# A nanobody against a Pseudonocardia monooxygenase

The target is the antibiotic biosynthesis monooxygenase from Pseudonocardia.

Target sequence: MICAVVTYRVRPGREDEAVTLFGELTAASAQEPGCLTFRVHRSEEDPQEFLLYERYRDDAGLEAHRSSEHFTTLAVNGLFPLLESREPRLYRPLPDQRSQT

Starting nanobody, numbered sequentially along the chain: EVQLVESGGGLVQAGESLRLSCAASGSIKNVLFVGWYRQPPGKQREGVAAILNSGITVYAESVKGRFAISKANAKNTVYLQMNSLRPEDTAVYYCKVLTQQGAYWGQGTQVTVSS

Every structure here is computed, and every gain, loss or tie in binding is a prediction rather than a measurement.

## Binder positions 52 and 33

The first variant changes the binder's leucine 52 to asparagine and is predicted to bind more weakly than the starting design. Leu52, in the CDR2 loop, rests against the target's Glu24 and Leu74. With asparagine, the nanobody cannot be placed reliably. A polar amide is probably a poor partner for the hydrocarbon surface of Leu74, and the starting design remains the current lead.

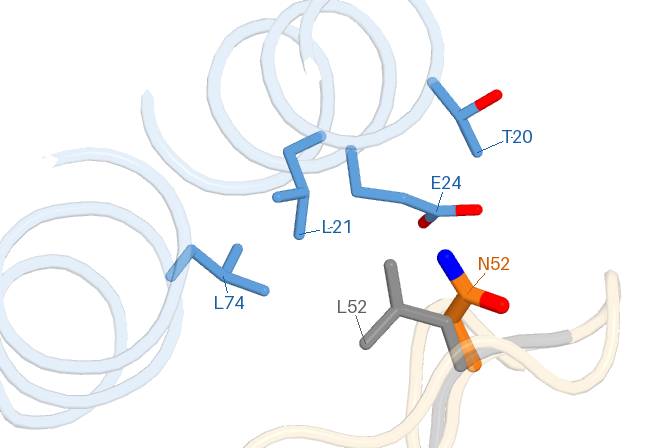
Leucine 52 to asparagine, overlaid on the earlier pose near Thr20, Leu21, Glu24 and Leu74, with the old side chain gray, the new one orange and target residues blue. The close-ups each come from a single predicted structure, whose polar contacts are dashed; the description keeps to bonds found in a majority of the models.

Mutating phenylalanine 33 to leucine, in CDR1, gives a poorer predicted binder. The phenyl ring lies against the target's His70, Thr73 and Leu74, whereas the variant has no dependable binding position. Leucine is also hydrophobic, which suggests that the ring's size or flatness matters here.

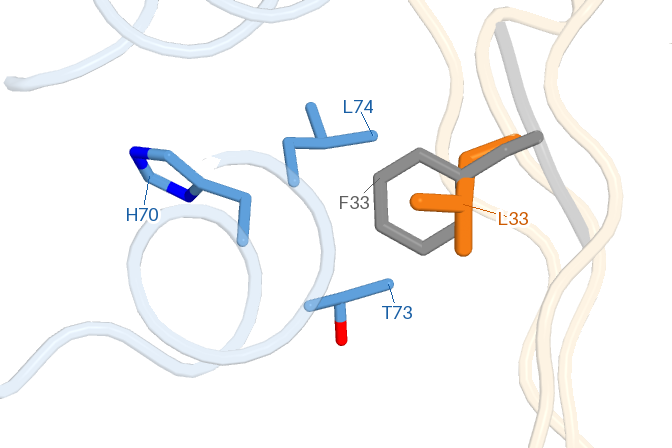
Phenylalanine 33 to leucine, overlaid on the earlier pose beside the target's His70, Thr73 and Leu74.

A variant combining phenylalanine 33 to valine with leucine 52 to isoleucine is predicted to bind more weakly. Both original residues touch the target's Leu74, and without them the modelled complex is uncertain. Replacing the ring with a small side chain is a plausible cause, although this pair cannot separate the two effects.

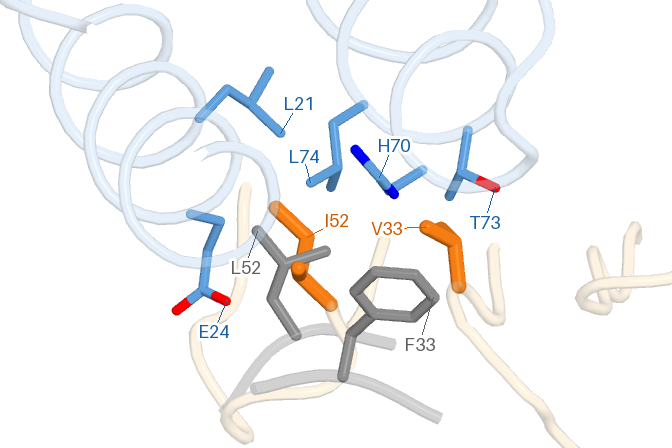
Phenylalanine 33 to valine and leucine 52 to isoleucine, with the target's Leu21, Glu24, His70, Thr73 and Leu74.

## CDR1 and CDR3 near the target's Ala27

Changing leucine 32 to isoleucine yields a better predicted binder, which becomes the current lead. Leu32 in CDR1 contacts the target's Ala27 and Ala28, while Ile32 contacts Glu24 and Ala27. The two side chains are isomers, so the benefit probably comes from shape. Isoleucine branches closer to the backbone and may fit better along this helix, where even a glutamate offers a nonpolar stem.

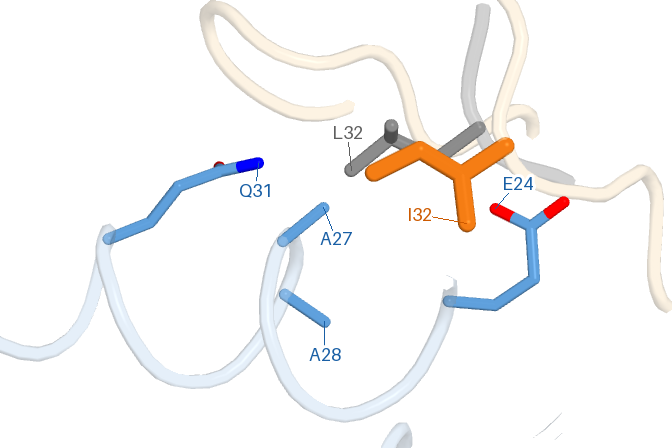
Leucine 32 to isoleucine, beside the target's Glu24, Ala27, Ala28 and Gln31.

With glutamine 100 mutated to arginine, the nanobody is predicted to bind more tightly, and the mutation joins Ile32 in the current lead. Gln100 in CDR3 makes a backbone hydrogen bond to the target's Gln31, whereas Arg100 only grazes Ala27 and Gln31 in this model. These contacts do not explain the gain. A positive charge may suit the glutamate-rich surface, but Arg100 shows no salt bridge.

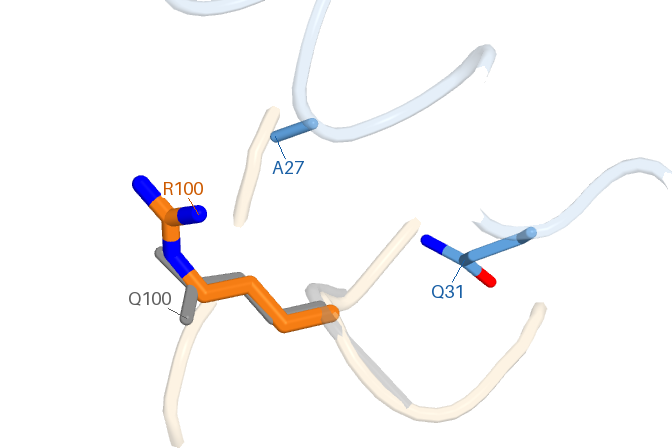
Glutamine 100 to arginine, near the target's Ala27 and Gln31.

## CDR2 and CDR1 along the target's Thr20 to Ala28

Mutating serine 54 to alanine makes a poorer predicted binder. Either residue at this CDR2 position just brushes the target's Thr20, so the contacts offer no explanation. The serine hydroxyl may help shape the loop or keep its edge hydrated, and the current lead retains it.

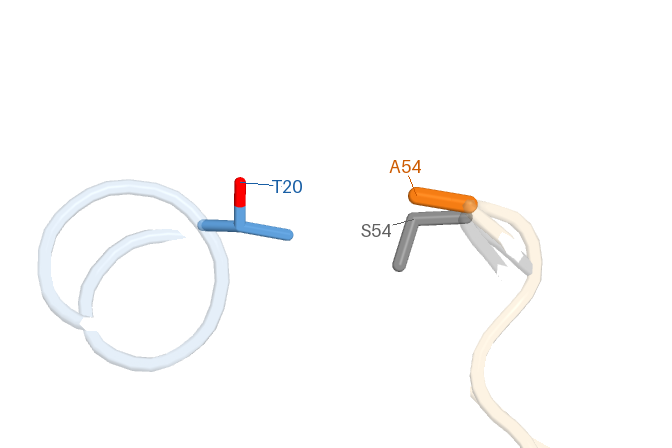
Serine 54 to alanine, next to the target's Thr20.

The next variant changes isoleucine 32 to leucine and is predicted to bind more weakly. Ile32 reaches both Glu24 and Ala27 of the target, while the restored leucine keeps only Ala27. The preference for isoleucine thus holds with Arg100 present, supporting the idea that the position of the branch matters.

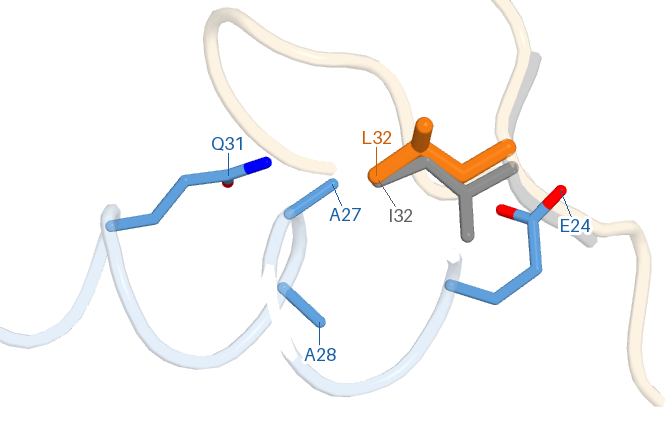
Isoleucine 32 to leucine, with the target's Glu24, Ala27, Ala28 and Gln31.

Changing leucine 52 to isoleucine on its own leaves predicted binding about the same. In the current lead, Leu52 sits against the target's Leu21, Glu24 and Leu74. Isoleucine meets the same residues, and the binder's Ile56 gains a contact with Leu21. This tolerance points to Val33 as the likelier problem in the earlier double mutant, though the background has since changed. Leu52 stays.

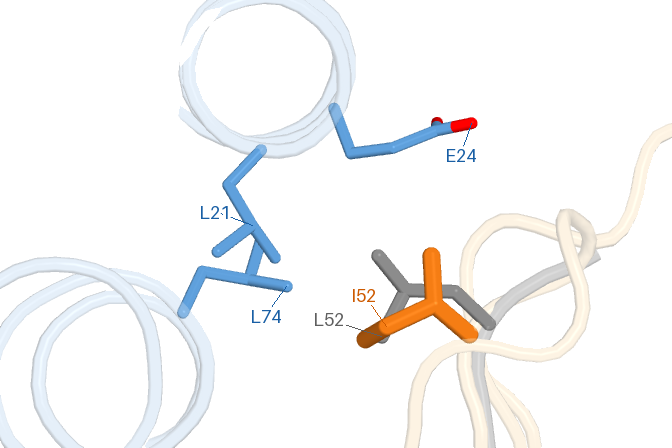
Leucine 52 to isoleucine, among the target's Leu21, Glu24 and Leu74.

When serine 54 is changed to aspartate, the variant is predicted to bind far more weakly. The light touch of serine on the target's Thr20 gives way to a complex with no reliable arrangement. The target's Glu17 and Glu24 lie nearby, so repulsion between carboxylates is a likely reason that aspartate costs more than alanine.

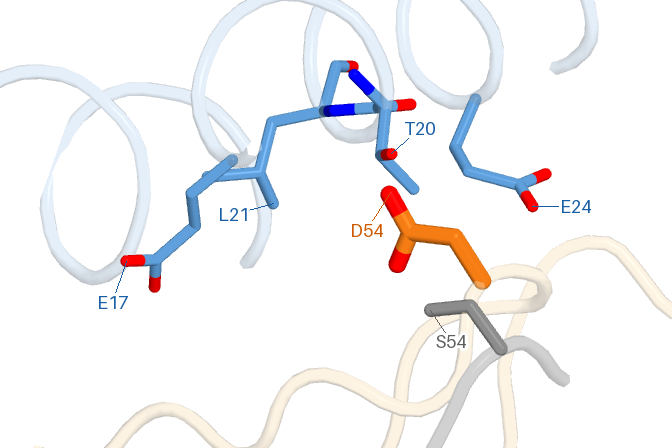
Serine 54 to aspartate, overlaid on the earlier pose near the target's Glu17, Thr20, Leu21 and Glu24.

## Binder position 33 with partners in CDR2

Together, phenylalanine 33 to asparagine and isoleucine 56 to asparagine produce a far poorer predicted binder. Phe33 covers the target's His70, Thr73 and Leu74, and Ile56 leans on Glu17 and Thr20. The variant cannot be positioned with any certainty. Small amides probably fail to replace the nonpolar packing, but the share of each mutation is unknown.

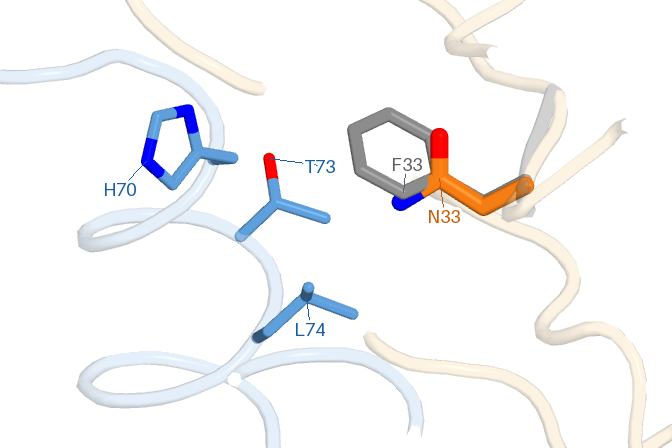
Phenylalanine 33 to asparagine, overlaid on the earlier pose by the target's His70, Thr73 and Leu74.

Pairing phenylalanine 33 to tyrosine with asparagine 53 to serine gives a better predicted binder, and both mutations enter the current lead. Tyr33 preserves the ring's contacts with the target's His70, Thr73 and Leu74, with no hydrogen bond evident for its hydroxyl. In CDR2, Asn53 has no consistent target contact, while Ser53 lightly touches Glu24. Either mutation, or both, could supply the gain.

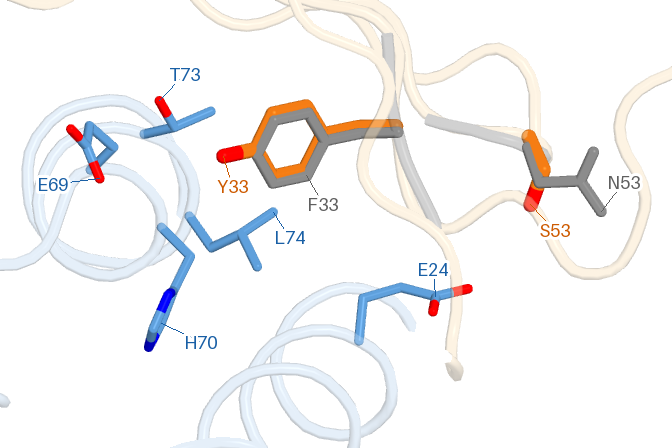
Phenylalanine 33 to tyrosine and asparagine 53 to serine, with the target's Glu24, Glu69, His70, Thr73 and Leu74.

## CDR2 near the target's Leu21 and Leu74

A variant with leucine 52 to threonine and valine 58 to leucine is predicted to bind about as tightly as the current lead, and is not adopted. Thr52 gives up the target's Leu21 and Leu74 but stays against Glu24 and hydrogen bonds to it. Val58 touches the target's Thr73, Asn77 and Gly78, whereas the longer Leu58 trades Asn77 for Leu21 and Leu74. The binder's Ser54 also bonds to Glu24, and its Ile56 reaches Leu21. The new contacts seem to balance the lost ones.

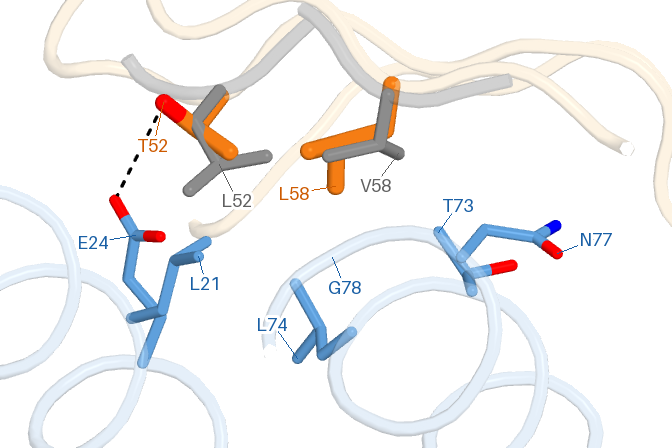
Leucine 52 to threonine and valine 58 to leucine, with the target's Leu21, Glu24, Thr73, Leu74, Asn77 and Gly78.

Leucine 52 to threonine alone also leaves predicted binding essentially unchanged, so the current lead stands. Thr52 and Ser54 again hydrogen bond to the target's Glu24, and Ile56 again meets Leu21. Leu58 is therefore not needed to offset the lost leucine contacts. Position 52 evidently accepts some polarity. Threonine's methyl group and well-placed hydroxyl may provide a fit that asparagine's amide does not.

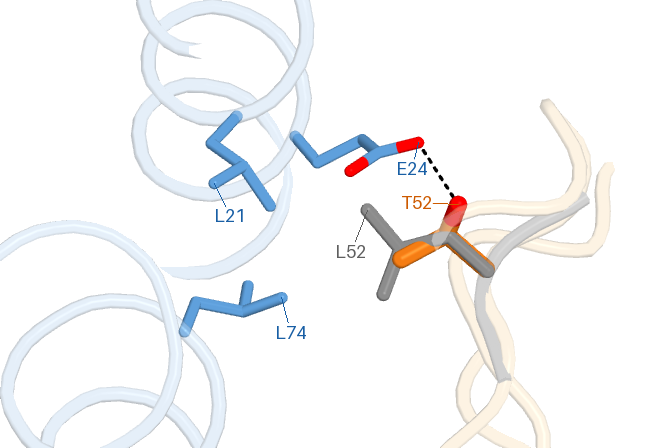
Leucine 52 to threonine, beside the target's Leu21, Glu24 and Leu74.

## Binder positions 57, 33, 53 and 58

Mutating threonine 57 to proline gives a variant predicted to bind more weakly. Neither residue at this CDR2 position holds a lasting contact with the target. However, the backbone hydrogen bond from the binder's Arg100 to the target's Gln31, present in the current lead, disappears. Proline restricts the backbone and lacks an amide hydrogen, so it may distort CDR2 and shift how the whole nanobody sits.

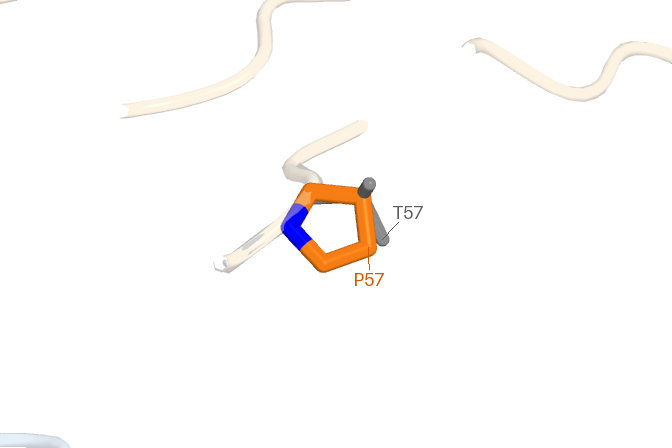
Threonine 57 to proline, with no target residue close enough to be drawn.

The change of tyrosine 33 to glutamine results in a far poorer predicted binder. Tyr33 spans the target's His70, Thr73 and Leu74, and with glutamine no trustworthy complex emerges. A flexible polar chain apparently cannot stand in for the broad aromatic face, in keeping with every other variant that removes this ring.

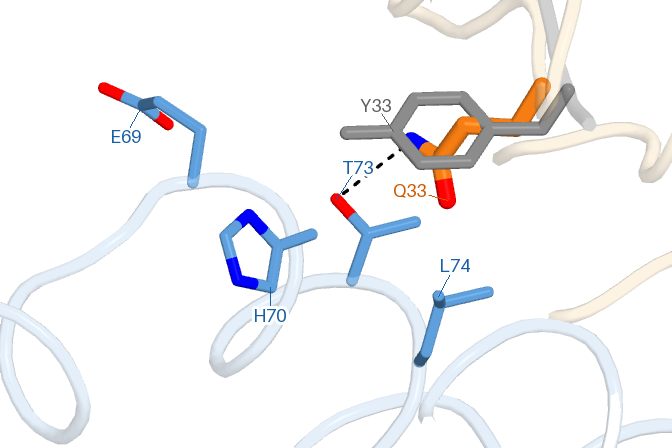
Tyrosine 33 to glutamine, near the target's Glu69, His70, Thr73 and Leu74.

Changing serine 53 to aspartate makes the nanobody a poorer predicted binder. Serine grazes the target's Glu24, while aspartate keeps no regular contact. As at position 54, a negative charge is probably unwelcome so close to this glutamate.

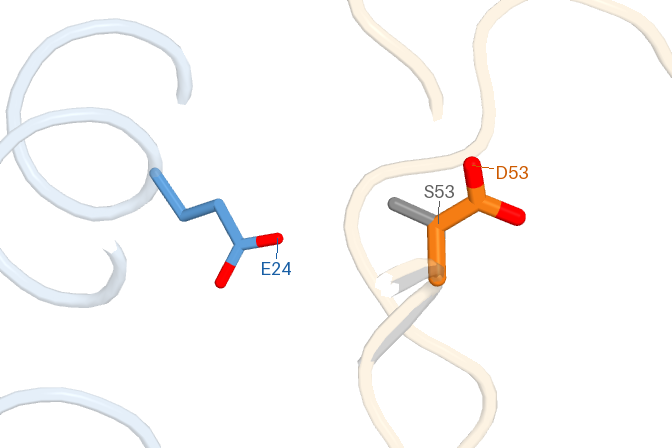
Serine 53 to aspartate, near the target's Glu24.

A variant carrying threonine 57 to proline and valine 58 to leucine is predicted to bind more weakly. Position 57 remains away from the target, and Leu58 again exchanges the target's Asn77 for Leu21 and Leu74 while keeping Thr73 and Gly78. Meanwhile, the binder's Leu52 loses Leu74 and its Ile56 loses Glu17. Proline is the likelier cause, since it is unfavorable alone and Leu58 makes little difference alongside Thr52.

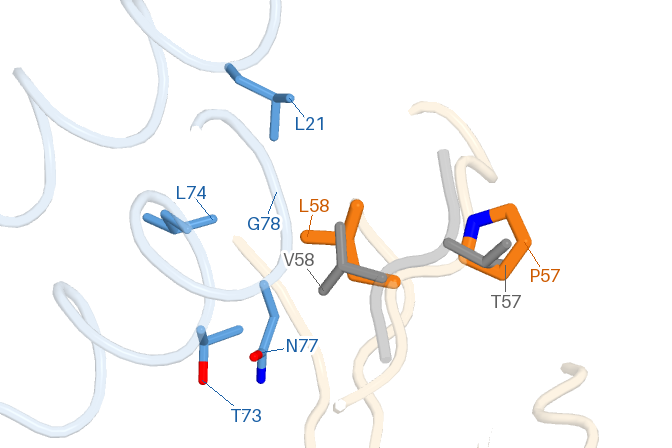
Threonine 57 to proline and valine 58 to leucine, with the target's Leu21, Thr73, Leu74, Asn77 and Gly78.

## What the target asks of a binder

The best design carries leucine 32 to isoleucine, phenylalanine 33 to tyrosine, asparagine 53 to serine and glutamine 100 to arginine. It is predicted to bind far more tightly than the starting nanobody, and its interface is modelled with confidence.

Final sequence: EVQLVESGGGLVQAGESLRLSCAASGSIKNVIYVGWYRQPPGKQREGVAAILSSGITVYAESVKGRFAISKANAKNTVYLQMNSLRPEDTAVYYCKVLTRQGAYWGQGTQVTVSS

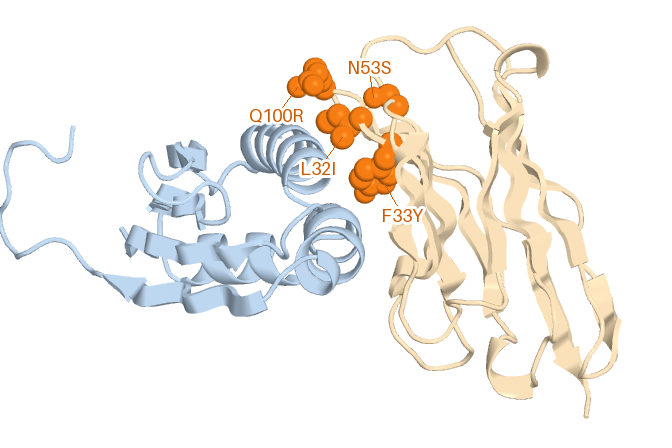
The whole final complex, with the target pale blue, the binder pale orange and the side chains that differ from the start as orange spheres.

On this helical surface, the predictions favor an aromatic ring at binder position 33, facing the target's His70, Thr73 and Leu74. They prefer isoleucine to leucine at 32, which in the final model meets Glu24, Ala27 and Ala28. Position 52 accepts leucine or isoleucine for packing, or threonine for hydrogen bonding to Glu24. Nonpolar Ile56 and Val58 extend the contact surface, and small, neutral serines suit 53 and 54.

In CDR3, arginine is favored over glutamine at 100 for reasons that remain unclear. The binder's Thr99, Arg100 and Gly102 make backbone hydrogen bonds to the target's Gln31, and its Leu98 rests on Ala28. From the framework, Tyr37 hydrogen bonds to the target's Thr73 and the backbone of Glu69, and both Tyr37 and Trp105 lie against Glu69. Of these residues, only position 100 is tested by mutation.

The predictions argue against removing the ring at 33, and against asparagine at 52, alanine at 54 and proline at 57. They also disfavor aspartate at 53 and especially at 54, where CDR2 faces the target's glutamates.